The binder covers a largely helical surface of a winged helix-turn-helix transcriptional regulator from Bacteroidota, where acidic side chains lie among hydrophobic ones. The target sequence may represent just one domain.

Target: MLTSKNPIDFRCSCAITSSLDILGDRWILVIIKQMLIEDVETFKDFLESPEAIATNVLTKRLKLLEEIGLITKSRRPGNNKTNYYHLTKEGLELTPVIVDLAIWSHDNLRTLNPTIGDYEELEHIKSNKAAYCQKLIKNYQEKLTPQ

Starting nanobody: QVQLQESGGGLVQAGGSLRLSCAASERTFRFNYMGWFRQGPGKEREFAAAINANLEIPYYADSVKGRFTISRDNDKNTVYLQMNSLKPDDTAVYYCAATRLWGSDIYDRADKYQYWGQGTQVTVSS

Folding the sequences together gives this model.
Amino acid sequence: MLTSKNPIDFRCSCAITSSLDILGDRWILVIIKQMLIEDVETFKDFLESPEAIATNVLTKRLKLLEEIGLITKSRRPGNNKTNYYHLTKEGLELTPVIVDLAIWSHDNLRTLNPTIGDYEELEHIKSNKAAYCQKLIKNYQEKLTPQ
Amino acid sequence: QVQLQESGGGLVQAGGSLRLSCAASERTFRFNYMGWFRQGPGKEREFAAAINANLEIPYYADSVKGRFTISRDNDKNTVYLQMNSLKPDDTAVYYCAATRLWGSDIYDRADKYQYWGQGTQVTVSS
């Protein structure tokens, strides 16, 4: 359950519409995908990602995600200048949404964007989706635990 | 930062075998792809093999398919390239590489790899 103060002006009581009041811009789910799938953790790495997010947009989106409790911001010992961003438990619960976006786009958007290509890996994922999502979550949580 | 170290290169006669190792400073599941690129004398660097570590799906260049096998060590940070039936044309510096990027156009493109080893020389004599 998200516990942060609410910066969102929700338009109505529909659960699907409410999720889109947060997730329905072109960057929020990209940032979550970059953190989950591509292990992006720092502002610099977000800026250097192929999606090419602008600095001012990234600043606002990371602030929003932190305020609503989908990500945390921290610093590592000995590095007081770099913020590290990580998904919360609630943020990780979007994993099936991210995976279904990849599946749907691969199946439906390749004519419109032929650079998507044919992902052999997505056919494997489709046949084992729940297990794949659990593995993504487990691996993410394991990187947060010192070894 | 991520560091990669190759080992196992050397001189071998045609038809022989070598096993390359690449030790990473992080667990292999933190990368979407780890793999090997090679650069022969007077040639451009080319893709040889890669593995999606989490799905354990391997990919091979046509020139090595059936002769090379890529694998990873479970619970460790090492990727291997078993090279069998070696030919003089396989002579090259072999570079281990890793990337956190994911996509259908990632595994075989050197410009998509974020981390690189120093390379190990493989020489196949006739």

Numbering runs sequentially along each chain, without an antibody scheme. All structures and outcomes here are computed predictions, not laboratory measurements. Each round edits the parent sequence, the best design so far.

## Round 1

The edits are N32E, N52K and S104T. In CDR1, N32 hydrogen-bonds to the backbone of target I37, and in CDR2, N52 bonds to target E121. In CDR3, S104 bonds to the backbone of target I116 and rests against G117 and Y119.

Predicted binding is sharply reduced, and the variant cannot be placed reliably. Disturbing hydrogen bonds in all three loops may be responsible.

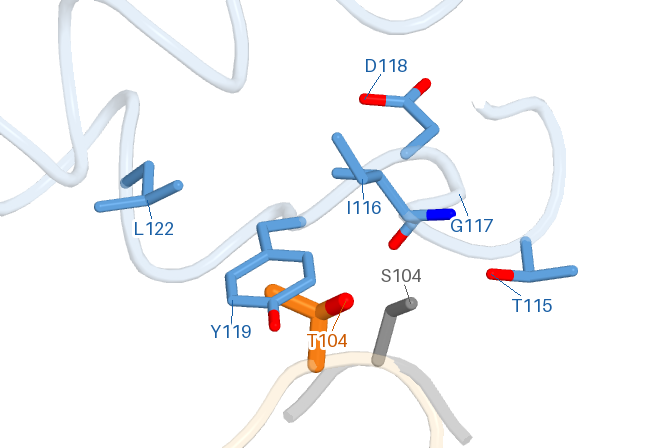
S104T overlaid on the parent pose near target I116, G117 and Y119, with the old side chain gray, the new one orange and target residues blue. In every panel, a dashed line is a polar contact in that particular model; some don't hold up in repeat predictions, and the text doesn't count them.

## Round 2

Y59F alters a CDR2 hydrogen bond donor to target E121. In CDR3, L101V shortens a contact with target P50, and G103A adds a methyl where glycine grazes target Y119.

The set is expected to reduce affinity greatly, and the pose is uncertain. Phenylalanine lacks the hydroxyl that bonds to E121, one plausible cause.

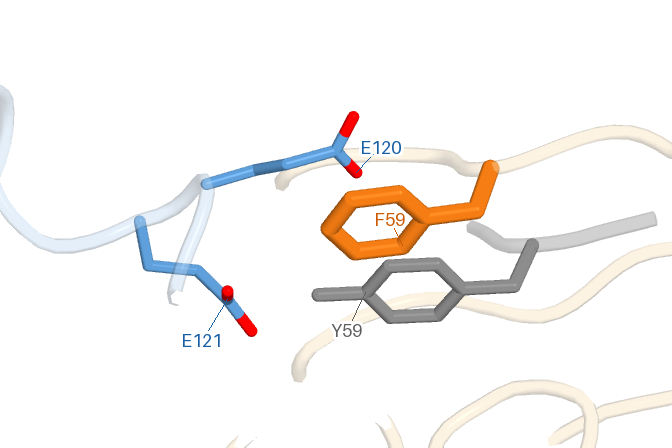
Y59F beside target E120 and E121.

## Round 3

This round combines F29S, R100K and Y107R. F29 in CDR1 lies against target N139 and E142. In CDR3, R100 touches target E38 and forms a salt bridge with D39, while Y107 has no stable partner.

Predicted binding is improved, and this becomes the parent sequence. S29 still touches target N139, K100 keeps the D39 bridge, and R107 gains one with target E120. Binder E56 also pairs with target K135. Better charge pairing probably helps, though no edit is tested alone.

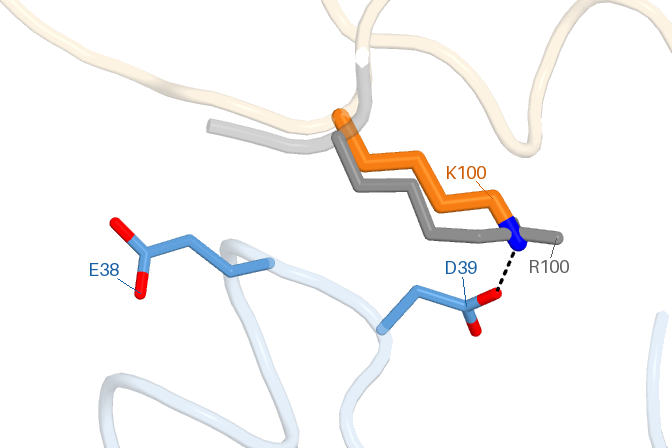
R100K beside target E38 and D39.

## Round 4

Next come R30S, Y59F and S104I. R30 in CDR1 forms salt bridges with target D39 and E41, despite the nearby positive R76 and K143. Y59 bonds to target E121, and S104 to the target I116 backbone.

A large drop in predicted binding follows, with no dependable pose. The edits remove a charge and hydroxyls that the acidic surface and exposed backbone likely favor.

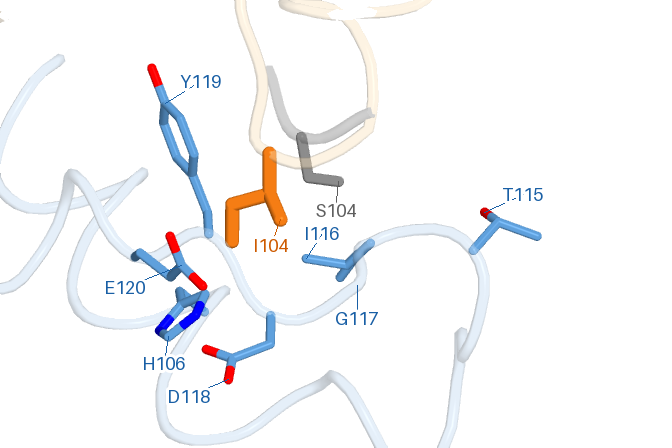
S104I overlaid on the parent pose near target I116, G117 and Y119.

## Round 5

N32D and S104V change residues that bond to the target backbone, at I37 and I116 respectively.

The pair is expected to reduce affinity substantially, and placement is unreliable. Neither new side chain normally donates a hydrogen bond, and aspartate, like glutamate earlier, may be repelled by target E38 and D39.

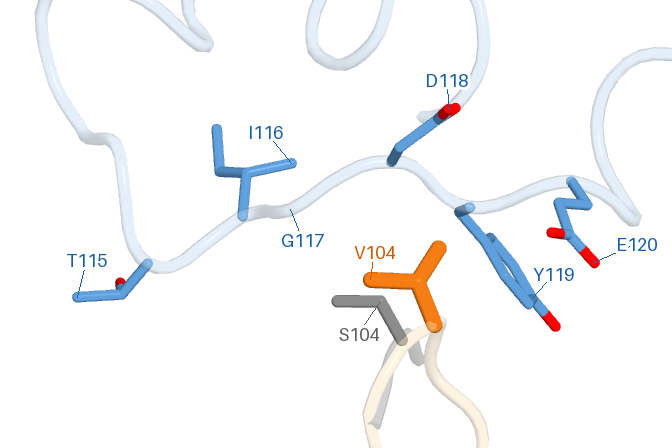
S104V overlaid on the parent pose near target I116, G117 and Y119.

## Round 6

R30M replaces the arginine paired with target D39 and E41. L55A trims a CDR2 leucine that contacts target E121, I125 and Y132.

Predicted binding is greatly reduced. M30 touches target D39 without any salt bridge, A55 contacts only target H124, and binder Y59 loses its bond to E121. Binder R107 gains a bridge to target D118, apparently too little to offset the lost charge and hydrophobic contact.

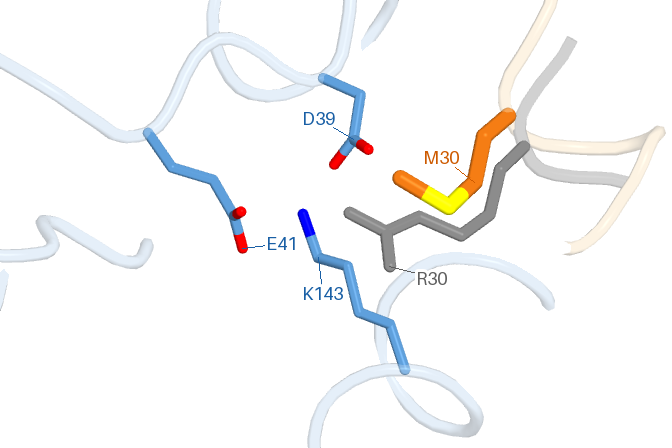
R30M beside target D39, E41 and K143.

## Round 7

The edits are R27G, K100L and G103D. R27 in CDR1 brushes target E142 and Q147, K100 pairs with target D39, and G103 skims target Y119.

Together they are expected to reduce affinity steeply, leaving the pose unresolved. Removing positive charges while adding a negative one probably suits this acidic surface poorly.

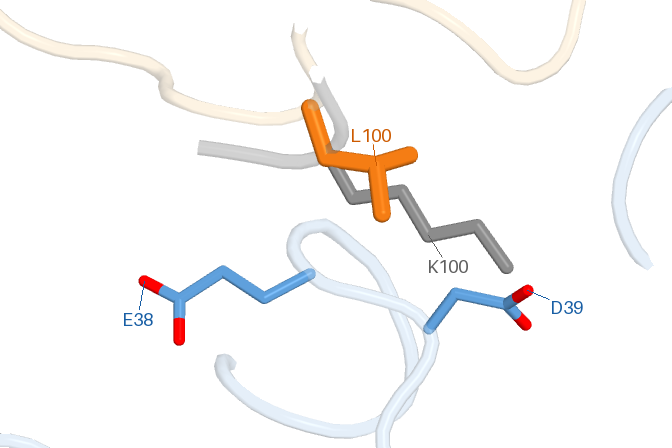
K100L beside target E38 and D39.

## Round 8

P58G in CDR2 and R109N in CDR3 change residues with no persistent target contact.

The pair is expected to enhance affinity and is carried forward. Neither new residue contacts the target steadily, but hydrogen bonds appear from binder S29 and N74 to target E142, and from binder N77 to target Q147. The loops may settle differently, though local contacts do not explain the gain.

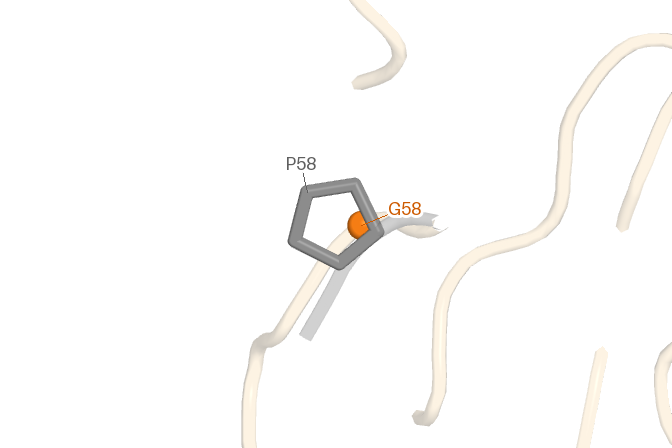
P58G, with no target residue close enough to draw.

## Round 9

R30Y alters the partner of target D39 and E41. W102I replaces a CDR3 tryptophan that nestles against target I37, A102 and Y119 and hydrogen-bonds to Y132.

Predicted binding falls markedly, with no trustworthy pose. Tyrosine cannot form the salt bridges, and isoleucine lacks the indole's breadth and donor, so either could be responsible.

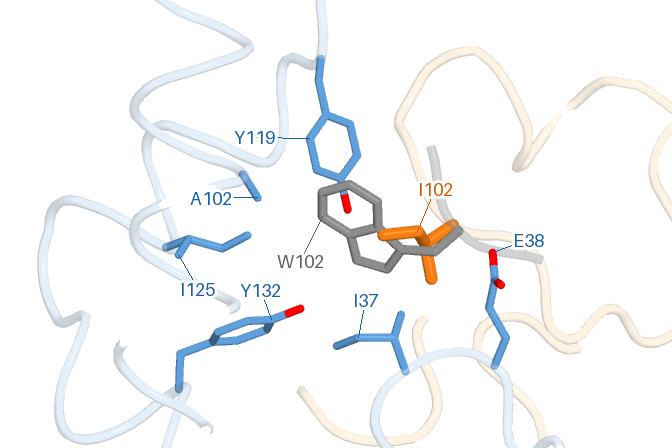
W102I overlaid on the parent pose near target I37, A102, Y119 and Y132.

## Round 10

This round tries I57N, G103I and S104V. I57 in CDR2 leans on target H124, G103 lightly meets target Y119, and S104 now bonds to the target G117 backbone.

Predicted binding is strongly reduced. N57 only grazes H124, I103 has no steady partner, and V104 lies against target Y119, E121 and L122 without the backbone bond. Binder N52 and Y59 lose their bonds to E121, suggesting that added bulk shifts the binder.

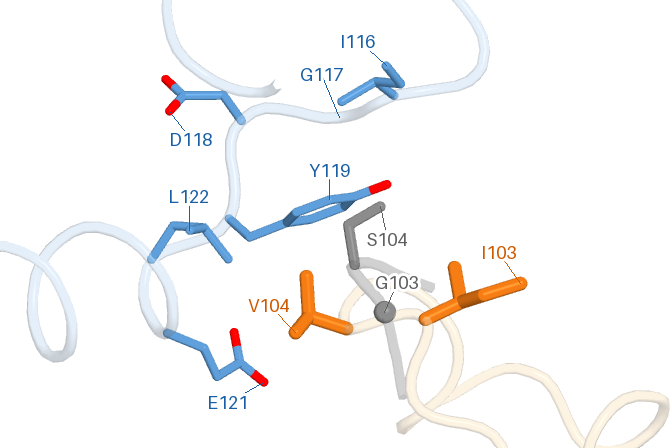
S104V and G103I near target G117, Y119, E121 and L122.

## Round 11

L55V shortens the leucine against target E121, H124 and Y132. L101F enlarges a residue that now lacks a steady contact.

The pair is expected to reduce affinity considerably. V55 keeps those neighbors and adds target I125, while F101 brushes target E38, S49 and P50. Binder R27 loses its hold on target E142, but the contacts do not readily explain so large a drop.

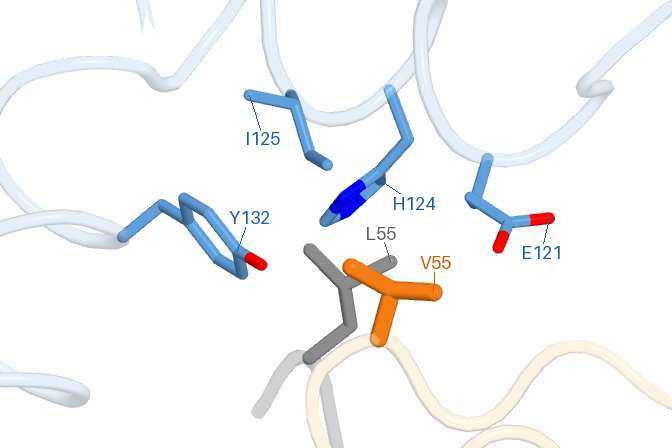
L55V among target E121, H124, I125 and Y132.

## Round 12

A53L and N54V sit together in CDR2. A53 just reaches target K135 and N139, while N54 touches target Y132 and L136 and hydrogen-bonds to N139.

Predicted binding is improved, giving a new parent sequence. L53 has no steady contact, and V54 fits against target Y132, K135 and L136. The N139 bond goes, as do those from binder N74 and N77. Valine plausibly suits this hydrophobic patch, although its effect cannot be separated from that of L53.

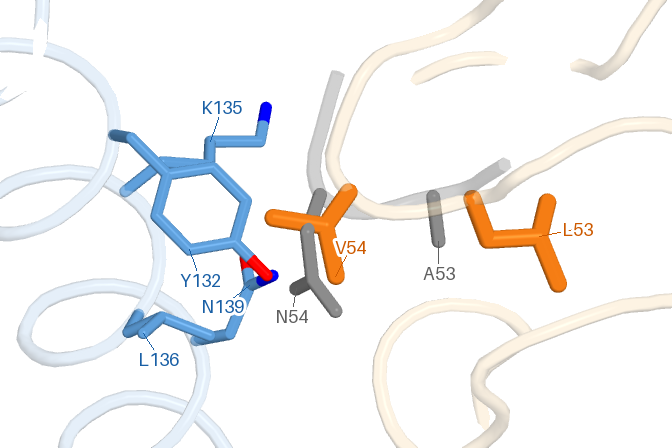
N54V and A53L near target Y132, K135, L136 and N139.

## Round 13

Y33F changes a CDR1 tyrosine bonded to target E121. W102L replaces the ring that contacts target I37 and A102 and bonds to Y119 and Y132.

A much lower affinity is predicted, and the pose is indeterminate. Both new side chains lack donors, suggesting that hydrophobicity alone is insufficient here.

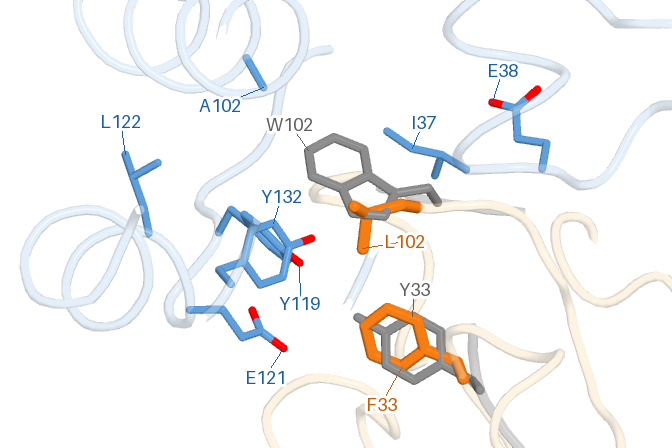
W102L and Y33F near target I37, A102, Y119, E121 and Y132.

## Round 14

Y33H and K100S alter the hydrogen bond to target E121 and the salt bridge to target D39, respectively.

Predicted binding is heavily reduced. H33 still bonds to E121 but makes less contact, and S100 bonds to the target E38 backbone. The missing salt bridge is a likely cost, though the smaller ring may also matter.

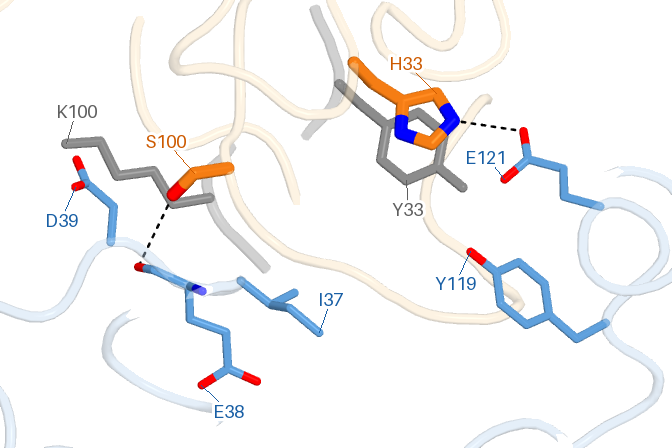
K100S and Y33H near target E38, D39 and E121.

## Round 15

The edits are R30I, Y33P and E56Y. R30 pairs with target D39 and E41, Y33 bonds to target E121, and E56 in CDR2 pairs with target K135.

These are expected to reduce affinity severely, and no reliable placement emerges. The salt bridges cannot form, and proline may also distort CDR1.

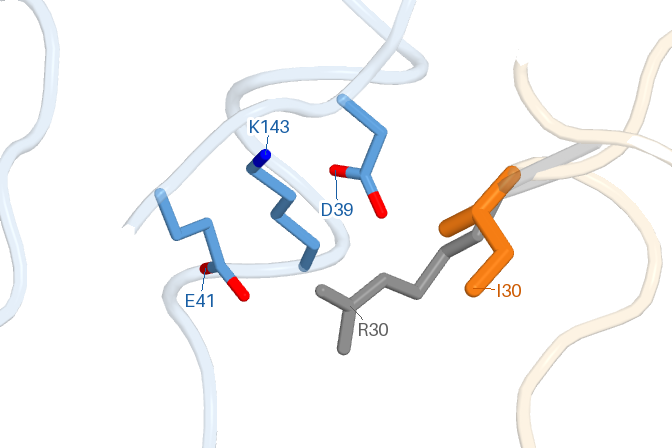
R30I overlaid on the parent pose near target D39, E41 and K143.

## Round 16

W102V shrinks the tryptophan among target I37, A102, Y119 and Y132. S104T adds a methyl to the serine bonded to the target I116 backbone.

Predicted binding is again greatly reduced, with an uncertain pose. Valine likely underfills the tryptophan site, while threonine keeps a hydroxyl but may crowd the target loop.

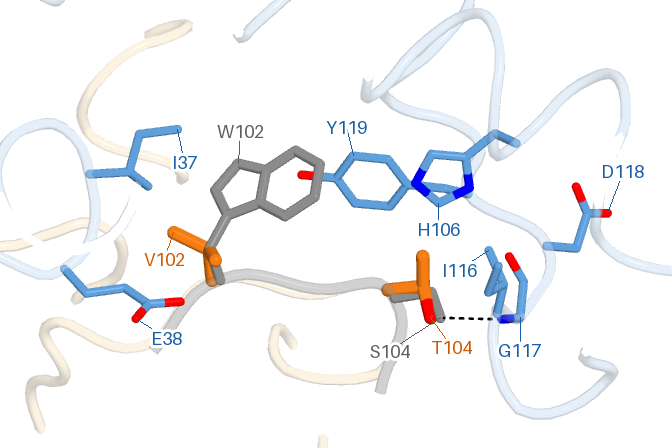
S104T and W102V near target I37, I116, G117 and Y119.

## What the predictions favor

The best design comes from round 12 and carries F29S, A53L, N54V, P58G, R100K, Y107R and R109N. Its modelled interface is confident, and its predicted binding is far better than at the start.

Final nanobody: QVQLQESGGGLVQAGGSLRLSCAASERTSRFNYMGWFRQGPGKEREFAAAINLVLEIGYYADSVKGRFTISRDNDKNTVYLQMNSLKPDDTAVYYCAATKLWGSDIRDNADKYQYWGQGTQVTVSS

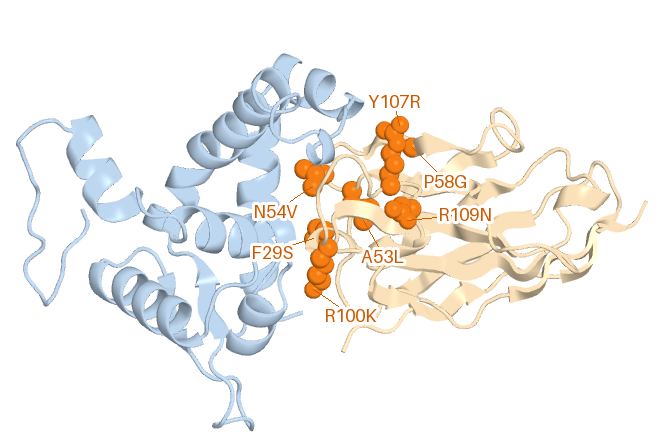
The final complex, with the target pale blue, the binder pale orange and side chains that differ from the start as orange spheres.

The predictions favor positive binder residues facing target acids: R30 at D39 and E41, K100 at D39, and R107 at E120. Binder E56 complements target K135. Target E121 is best met by the donors Y33, N52 and Y59, and the target backbone by N32 and the small S104.

They also favor a large aromatic donor, binder W102, among target I37, A102, Y119 and Y132. Hydrophobic V54, L55 and I57 cover the target's helical surface from H124 to L136.

Changes to avoid in the binder include neutralizing positions 30 or 100, placing acids at 32, removing tyrosine hydroxyls at 33 or 59, shrinking 55 or 102, enlarging G103, and putting branched side chains at 104. Because every round combines edits, these preferences are inferences from groups of changes.